A surface that mixes acidic, basic and nonpolar side chains poses an awkward chemical problem: a binder must cover the nonpolar groups while compensating each charge that it strips of water. The site considered here, on a YolD-like protein from Paenibacillus larvae, was of this kind, and the binder was a 120-residue nanobody. Nothing was measured experimentally; all structures and binding effects were computational predictions.

Target sequence: MDKNKDQTDHFFESTALTPELTKQILDKLQFEKLRRKKAIVTLHDQGLMHKAITESYRIHRPITLLIRLQTGETAEITGVVTGINQVLERIRMLHLNGMEWVPKDRIIGIKMELIS

Starting nanobody: EVQLVESGGGLVQAGGSLRLSCAASGFTVSGYDTDWYRQAPGKQRVVVASIRRLGNTRYSNSVKGRFTISRDNAKNTVYLQMNSLKPEDTAVYYCAALVYEPDGPWVTYWGQGTQVTVSS

Here is the predicted structure of the unmutated complex.
Amino acid sequence: MDKNKDQTDHFFESTALTPELTKQILDKLQFEKLRRKKAIVTLHDQGLMHKAITESYRIHRPITLLIRLQTGETAEITGVVTGINQVLERIRMLHLNGMEWVPKDRIIGIKMELIS
Amino acid sequence: EVQLVESGGGLVQAGGSLRLSCAASGFTVSGYDTDWYRQAPGKQRVVVASIRRLGNTRYSNSVKGRFTISRDNAKNTVYLQMNSLKPEDTAVYYCAALVYEPDGPWVTYWGQGTQVTVSS
């Protein structure tokens, strides 16, 4: 049997992160951290959050995830979506402190800047 | 300290069954996703089953209908029941969990693996 035809369920769509692209994204995040922000909207609707995640993945737009911790507290992760694993329902975030997978069912909101 | 310890592997005849256990410490399995991966000789490590935080399960096509992932919250343990085993299932089996560190990022933790060998 051709074992190469077994679907690897850890396969995910991801941004091909060269050192150059990674630097561009991190520079953008550092700039956004220092920049005076315009209007901030917080999305709570699942459909709107899905669109925001997909857009961040496609065009490298910074977003902030609002995460419900096990303790009931809320944490924030600001970065760019660089991977989507639809089978395991996780997204990969590249942020100033590194890169991590985040389970989608922990995301209770997304903050993003309105573009006028 | 987060730890995952697999057990239950061994040698089994084709058509037989095994139950793998993944005993967790340092976090509560009910609060996080837990996956089973396998790595056959010369192959990439691939996921075969996953149980999500909320209890829903996913399987690769190669094991669907034969393998069952489950979780016992009282024992803080995740299981992989493997039925109708085939020689193609021969691999080292790993459990993995995606856990949030209070002061850090989400981190994937891996067990050491348990060997499953299915003879024809």

Residues were numbered sequentially along each chain, without an antibody numbering scheme. Every change was made to the current lead, the best binder so far. Initially this was the starting nanobody, which could not be placed reliably on the target.

## Design 1: R52N+W106F

Binder R52, in CDR2, and W106, in CDR3, had no assignable contacts at the outset. In the prediction, R52N+W106F likely left complex formation about unaffected, and the current lead was kept. The placement remained uncertain, so removing a charge and shrinking an aromatic ring revealed little about either position.

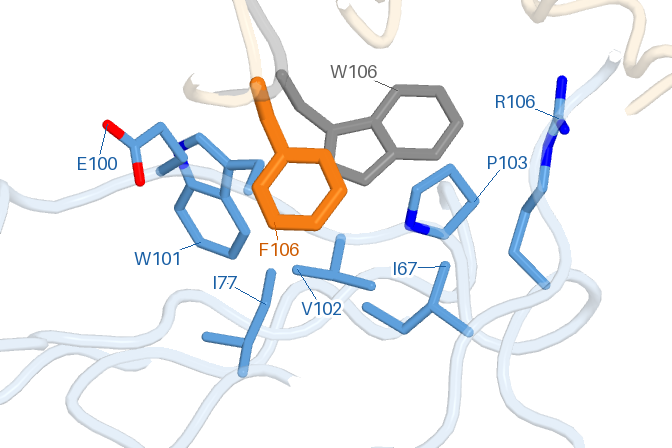
W106F near target E100, P103 and R106, with the old side chain gray, the new one orange and target residues blue. Each close-up shows one of several predicted models, with close polar atoms joined by dashes; a bond that most other predictions lack is treated as absent in the text.

## Design 2: R52D+R58L

Two CDR2 arginines, both without known partners, became aspartate and leucine. Where R52D+R58L was made, predicted affinity slipped. No reliable binding mode emerged to explain this, although the loop's loss of positive charge may have contributed.

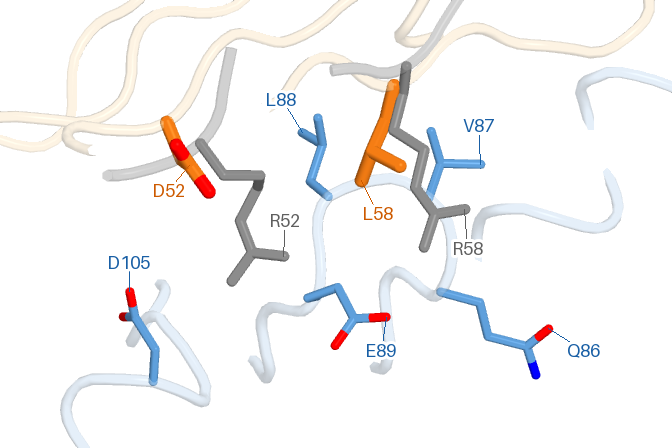
R52D and R58L near target V87, L88, E89 and D105.

## Design 3: R58N+Y59R

These changes effectively moved an arginine one position along CDR2 and replaced an aromatic residue; neither original side chain had defined contacts. The computed result for R58N+Y59R read as a probable loss in affinity. The complex was again too uncertain to supply a reason.

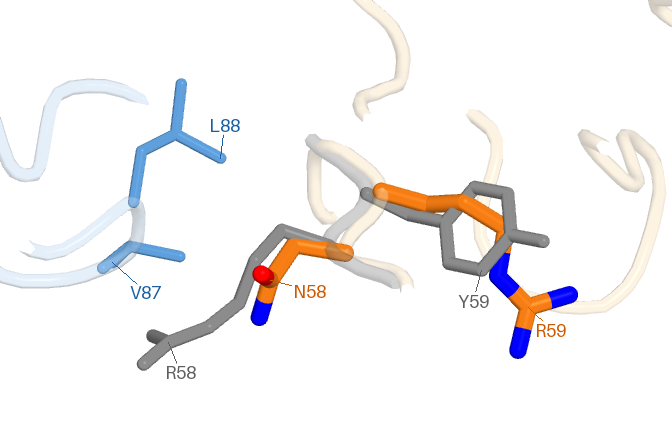
R58N and Y59R near target V87 and L88, with the old binder laid onto the new pose.

## Design 4: G31N+P105K

A flexible CDR1 glycine and a rigid CDR3 proline, neither with established contacts, gave way to polar residues. Predicted binding by the G31N+P105K variant far surpassed that of the current lead, which it replaced.

A defined complex now appeared. Binder N31 rested against target Q70 and hydrogen-bonded through its backbone to target R106, while binder K105 hydrogen-bonded to the backbone of target N97. Anchoring two loops may have settled the orientation, but the two changes could not be credited separately.

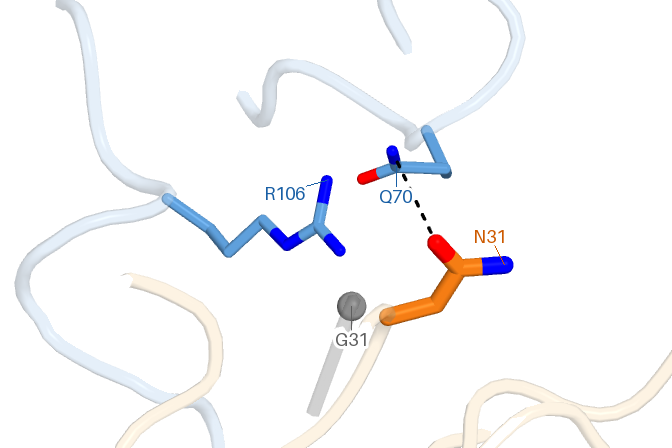
G31N beside target Q70 and R106.

## Design 5: Y100F+K105N

In CDR3, Y100 had lain against target L69, and K105 had reached the backbone of target N97. The Y100F+K105N changes severely compromised predicted affinity, and the binder lost its defined placement. Phenylalanine lacked the tyrosine hydroxyl, and asparagine lacked lysine's reach and charge; either loss could have been responsible.

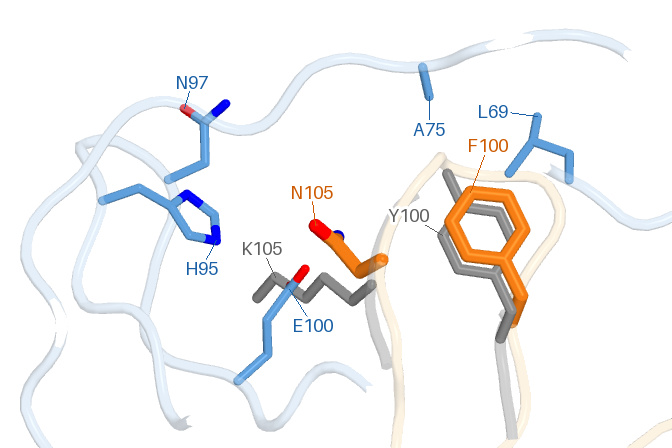
Y100F and K105N with target L69, N97 and E100.

## Design 6: D33P+L54T

Binder D33, in CDR1, had formed a salt bridge with target R90 but sat near the like charge of target D105, which L54 in CDR2 only grazed. The D33P+L54T variant was predicted to bind more tightly and became the current lead.

P33 lay against target R90 and P103, while T54 remained marginal. Binder R53 gained packing against target D105, although binder R58 lost a hydrogen bond to target V87 and binder W106 lost contact with target V102. Relief of repulsion, together with proline's packing, plausibly outweighed the lost salt bridge, though T54 may also have contributed.

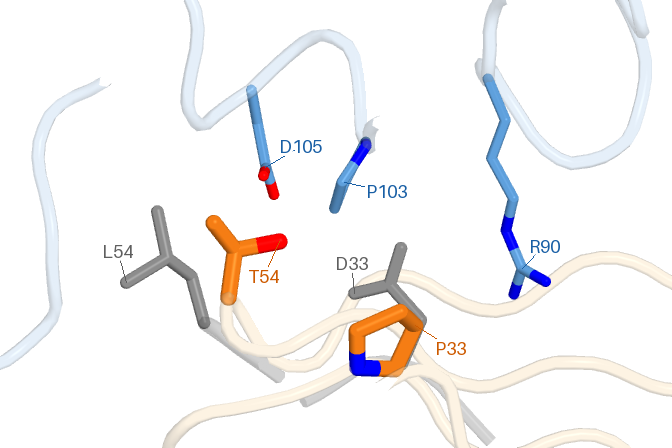
D33P and L54T with target R90, P103 and D105.

## Design 7: R52K+R53L+Y100W

Binder R52 and R53 had formed salt bridges with target E89 and D105, respectively, and binder Y100 had contacted target L69. By prediction, R52K+R53L+Y100W likely disfavored complex formation, and by a wide margin. No dependable arrangement remained. Leucine could reproduce neither R53's salt bridge nor its hydrogen bond to the D105 backbone, a plausible cause that was confounded by the other two changes.

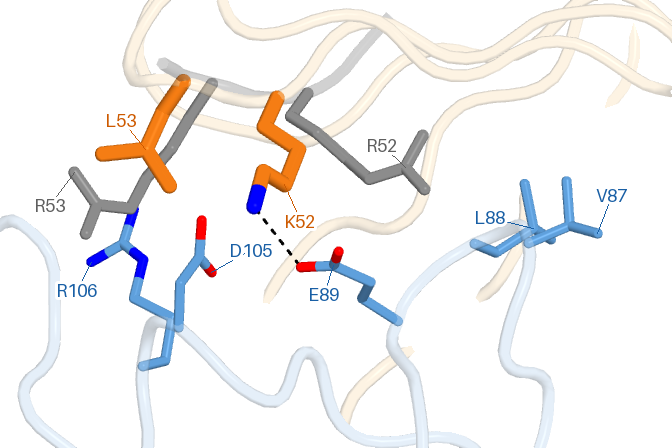
R52K and R53L near target E89, D105 and R106.

## Design 8: R52N+Y100R+K105R

Binder R52 had paired with target E89 and binder Y100 had covered target L69, while K105 by now only brushed target M99 and E100. With R52N+Y100R+K105R, modelled affinity fell.

R100 still met L69 and R105 skimmed E100, but N52 made only glancing contact with E89 and D105. Binder N31 also lost its packing against target Q70, and W106 its backbone hydrogen bond to target E100. The missing salt bridge probably accounted for part of the decline.

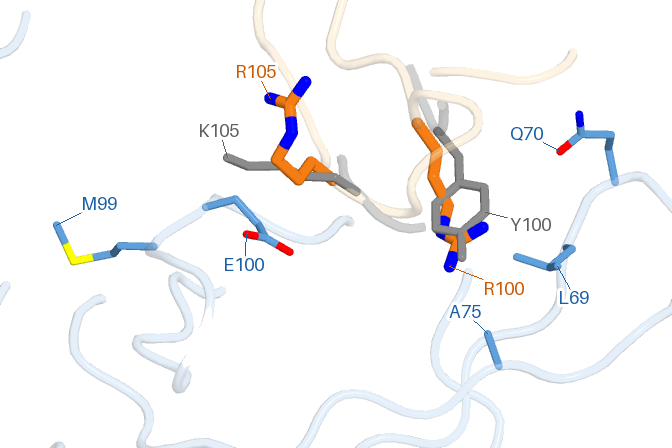
Y100R and K105R with target L69, Q70, M99 and E100.

## Design 9: P33D+R52N+T54L

This design restored two earlier residues and replaced R52, the partner of target E89. Binder P33 had rested on target R90 and P103, and T54 had scarcely reached target D105. The calculation pointed to a probable loss in affinity for P33D+R52N+T54L.

D33 regained its salt bridge to R90 along with its unfavorable proximity to D105, and N52 did not engage E89. Target Q70 hydrogen-bonded to binder N31 instead of Y32, and binder W106 recovered contact with target V102. A more negative binder surface seemed poorly suited to these two target carboxylates.

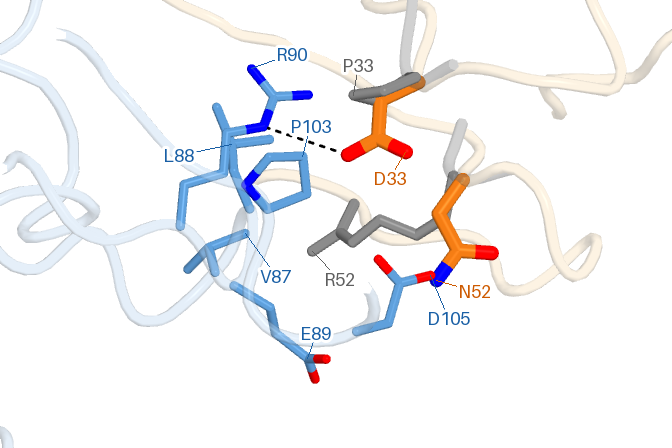
P33D and R52N with target E89, R90, P103 and D105.

## Design 10: Y32W+Y100R

Two binder tyrosines were replaced: Y32, which had hydrogen-bonded to target Q70, and Y100, which had touched target L69. Predicted binding by the Y32W+Y100R variant trailed far behind that of the current lead, and its orientation became uncertain. Because R100 had been compatible with a defined complex in design 8, suspicion fell on the bulkier, hydroxyl-free W32, although that change was not isolated.

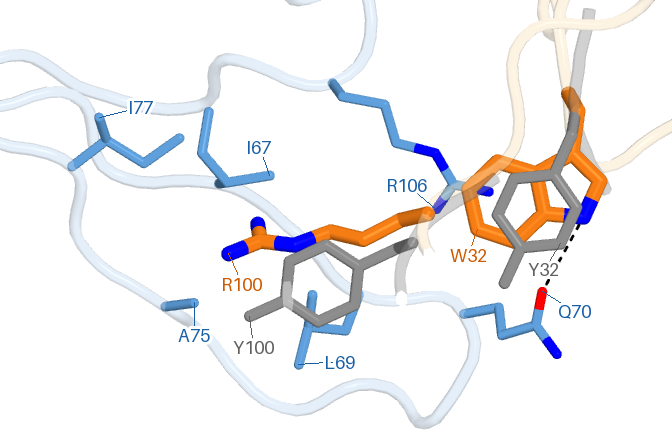
Y32W and Y100R near target L69, Q70 and R106.

## Design 11: D35L+R52G+R58K

Binder D35, in CDR1, had contacted target L88 and formed a salt bridge with target R90. Binder R52 and R58 had both paired with target E89, with R58 also leaning on target V87. The D35L+R52G+R58K changes sharply reduced expected affinity and left no trustworthy placement. Leucine and glycine could not form ion pairs, so much of the charge network was presumably dismantled.

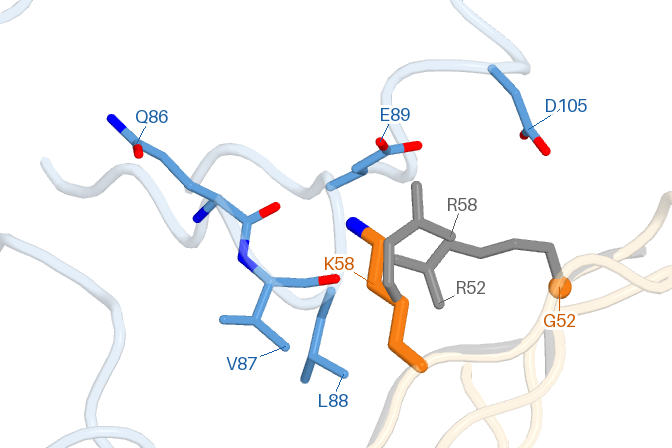
R52G and R58K near target V87, L88 and E89, with the variant laid onto the earlier design's pose.

## Design 12: R58K+W106L

Binder R58 had engaged target V87 and E89, while W106 had lain across target E100, P103 and R106, its backbone hydrogen-bonding to E100. The R58K+W106L variant was predicted to bind far less tightly than the current lead. Its contacts could not be resolved. Leucine probably covered less surface than the broad indole, and lysine, despite keeping the charge, may have imitated arginine's geometry poorly.

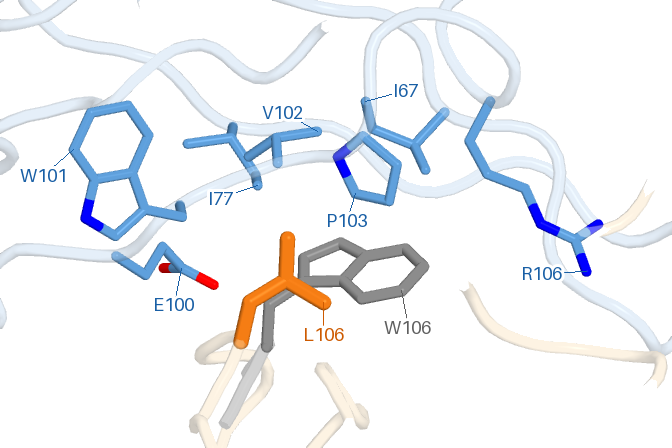
W106L near target E100, P103 and R106, with the variant laid onto the earlier design's pose.

## Design 13: N31D+D103S+K105R

Binder N31 had contacted target Q70 and R106. In CDR3, D103 had no persistent partner, and K105 had only skimmed target M99 and E100. According to the prediction, N31D+D103S+K105R likely favored complex formation, and this design became the current lead.

D31 kept the contacts of N31, S103 remained unengaged, and R105 hydrogen-bonded to the backbone of target N97. That bond may have helped, as may a negative charge near target R106, but no single change could be credited.

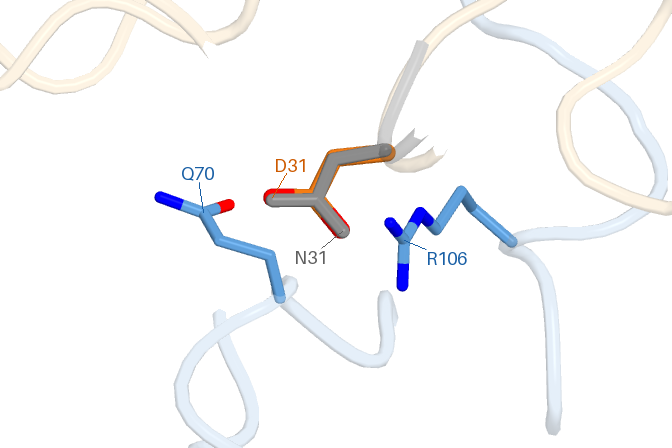
N31D beside target Q70 and R106.

## Design 14: D31I+L98V+Y100L

Binder D31 had met target Q70 and R106. In CDR3, L98 had nestled against target R90, W101 and P103, and Y100 against target L69. Where D31I+L98V+Y100L was introduced, computed affinity dropped steeply, and no clear binding mode survived. The smaller CDR3 side chains may have left gaps, while isoleucine brought a nonpolar group into polar surroundings.

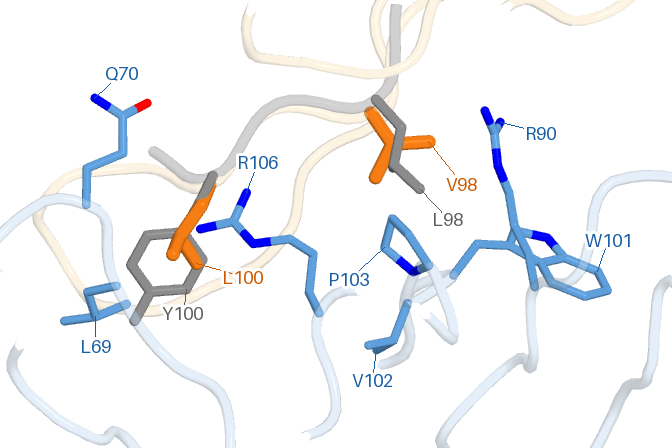
L98V and Y100L with target L69, R90, W101 and P103.

## Design 15: L98F+G104Y

Aromatic rings replaced binder L98, which had sat against target R90, W101 and P103, and G104, which had lightly touched target E100. The modelled result for L98F+G104Y suggested a large loss in affinity. The binder could no longer be positioned reliably. Phenylalanine may have crowded the space that leucine occupied, or CDR3 may have needed glycine's backbone freedom.

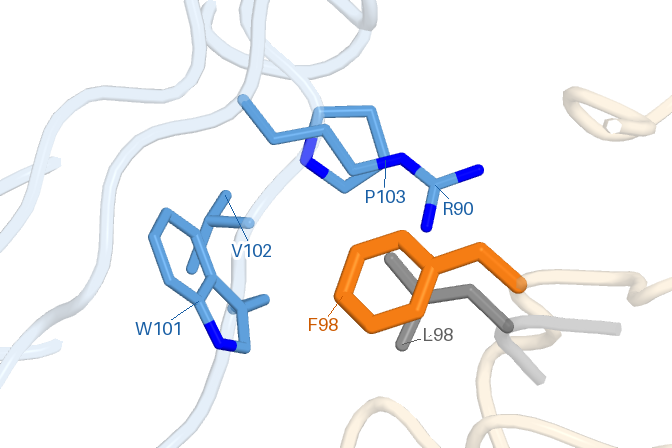
L98F beside target R90, W101, V102 and P103.

## Design 16: R52Q+R105P

Binder R52 had formed a salt bridge with target E89 and a hydrogen bond to the backbone of target V87; binder R105 had bonded to the backbone of target N97. Predicted binding by the R52Q+R105P variant fell short of the current lead's.

Q52 merely grazed target E89 and D105, P105 settled against target E100, and binder W106 gained contact with target V102. The added packing apparently did not repay the polar interactions of the two arginines.

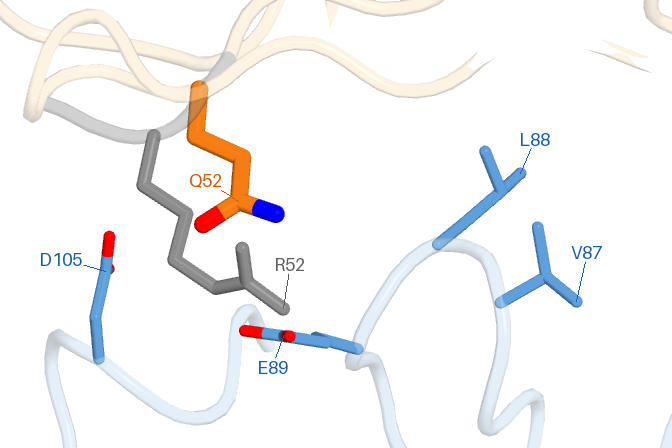
R52Q near target V87, E89 and D105.

## Design 17: G104N+W106M

Binder G104 had made slight contact with target E100, whereas W106 had spanned target E100, P103 and R106. The G104N+W106M changes greatly weakened predicted affinity and left the complex ill-defined. Flexible methionine was probably a poor substitute for a flat ring, although losing the glycine could also have distorted the loop.

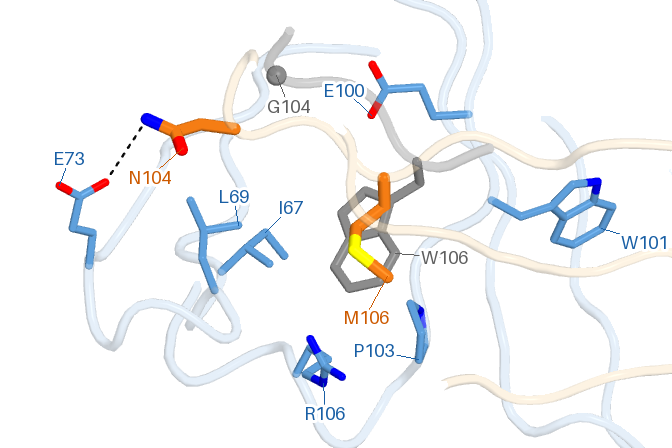
G104N and W106M near target E100, P103 and R106.

## Design 18: R53L+L98I

Binder R53 had held target D105 through a salt bridge and a backbone hydrogen bond, despite lying against the like-charged target R106. Binder L98 had contacted target R90, W101 and P103. The R53L+L98I variant was expected to bind much less tightly than the current lead, and it had no reliable placement. As in design 7, losing the D105 interactions was a plausible cause, though isoleucine's different branching may also have disturbed packing.

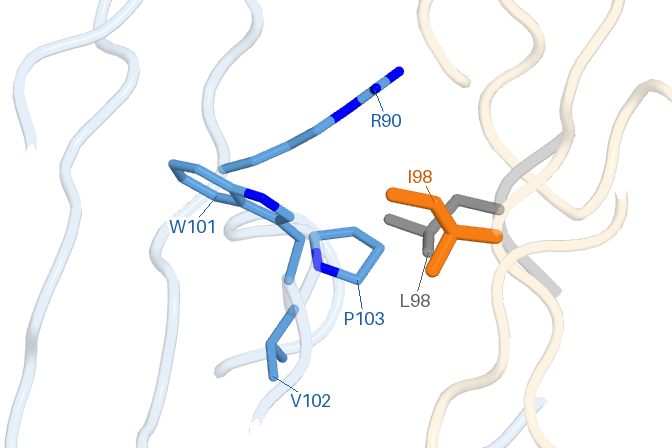
L98I beside target R90, W101, V102 and P103.

## What the predictions favored

Design 13 was the best overall, carrying G31D+D33P+L54T+D103S+P105R relative to the start. It was predicted to bind far better than the starting nanobody, with moderate confidence in the modelled interface.

Final sequence: EVQLVESGGGLVQAGGSLRLSCAASGFTVSDYPTDWYRQAPGKQRVVVASIRRTGNTRYSNSVKGRFTISRDNAKNTVYLQMNSLKPEDTAVYYCAALVYEPSGRWVTYWGQGTQVTVSS

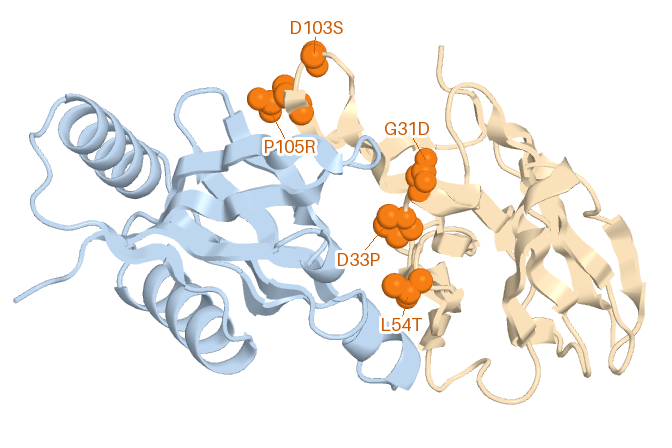
The whole final complex, with the target pale blue, the binder pale orange and side chains that differ from the start as orange spheres.

Because changes always came in groups, the preferences of individual positions remained inferences. The predictions favored a binder that matched the target's charges locally: arginines at 52 and 58 for target E89, arginine at 53 for target D105, and aspartate at 35 for target R90. At binder position 33, close to D105, they favored proline over another acid.

For packing, they favored binder L98 against target R90, W101 and P103, Y100 against target L69, and the broad ring of W106 across target E100, P103 and R106. Polar contacts completed the interface, with binder D31 and Y32 at target Q70, a long donor at 105 for the backbone of target N97, and the untested framework residues S60 and N61 at target D9.

Once a defined complex had formed, the combinations to avoid were those that removed the CDR2 arginines, reshaped L98, replaced Y32, Y100 or W106, or added a side chain at G104.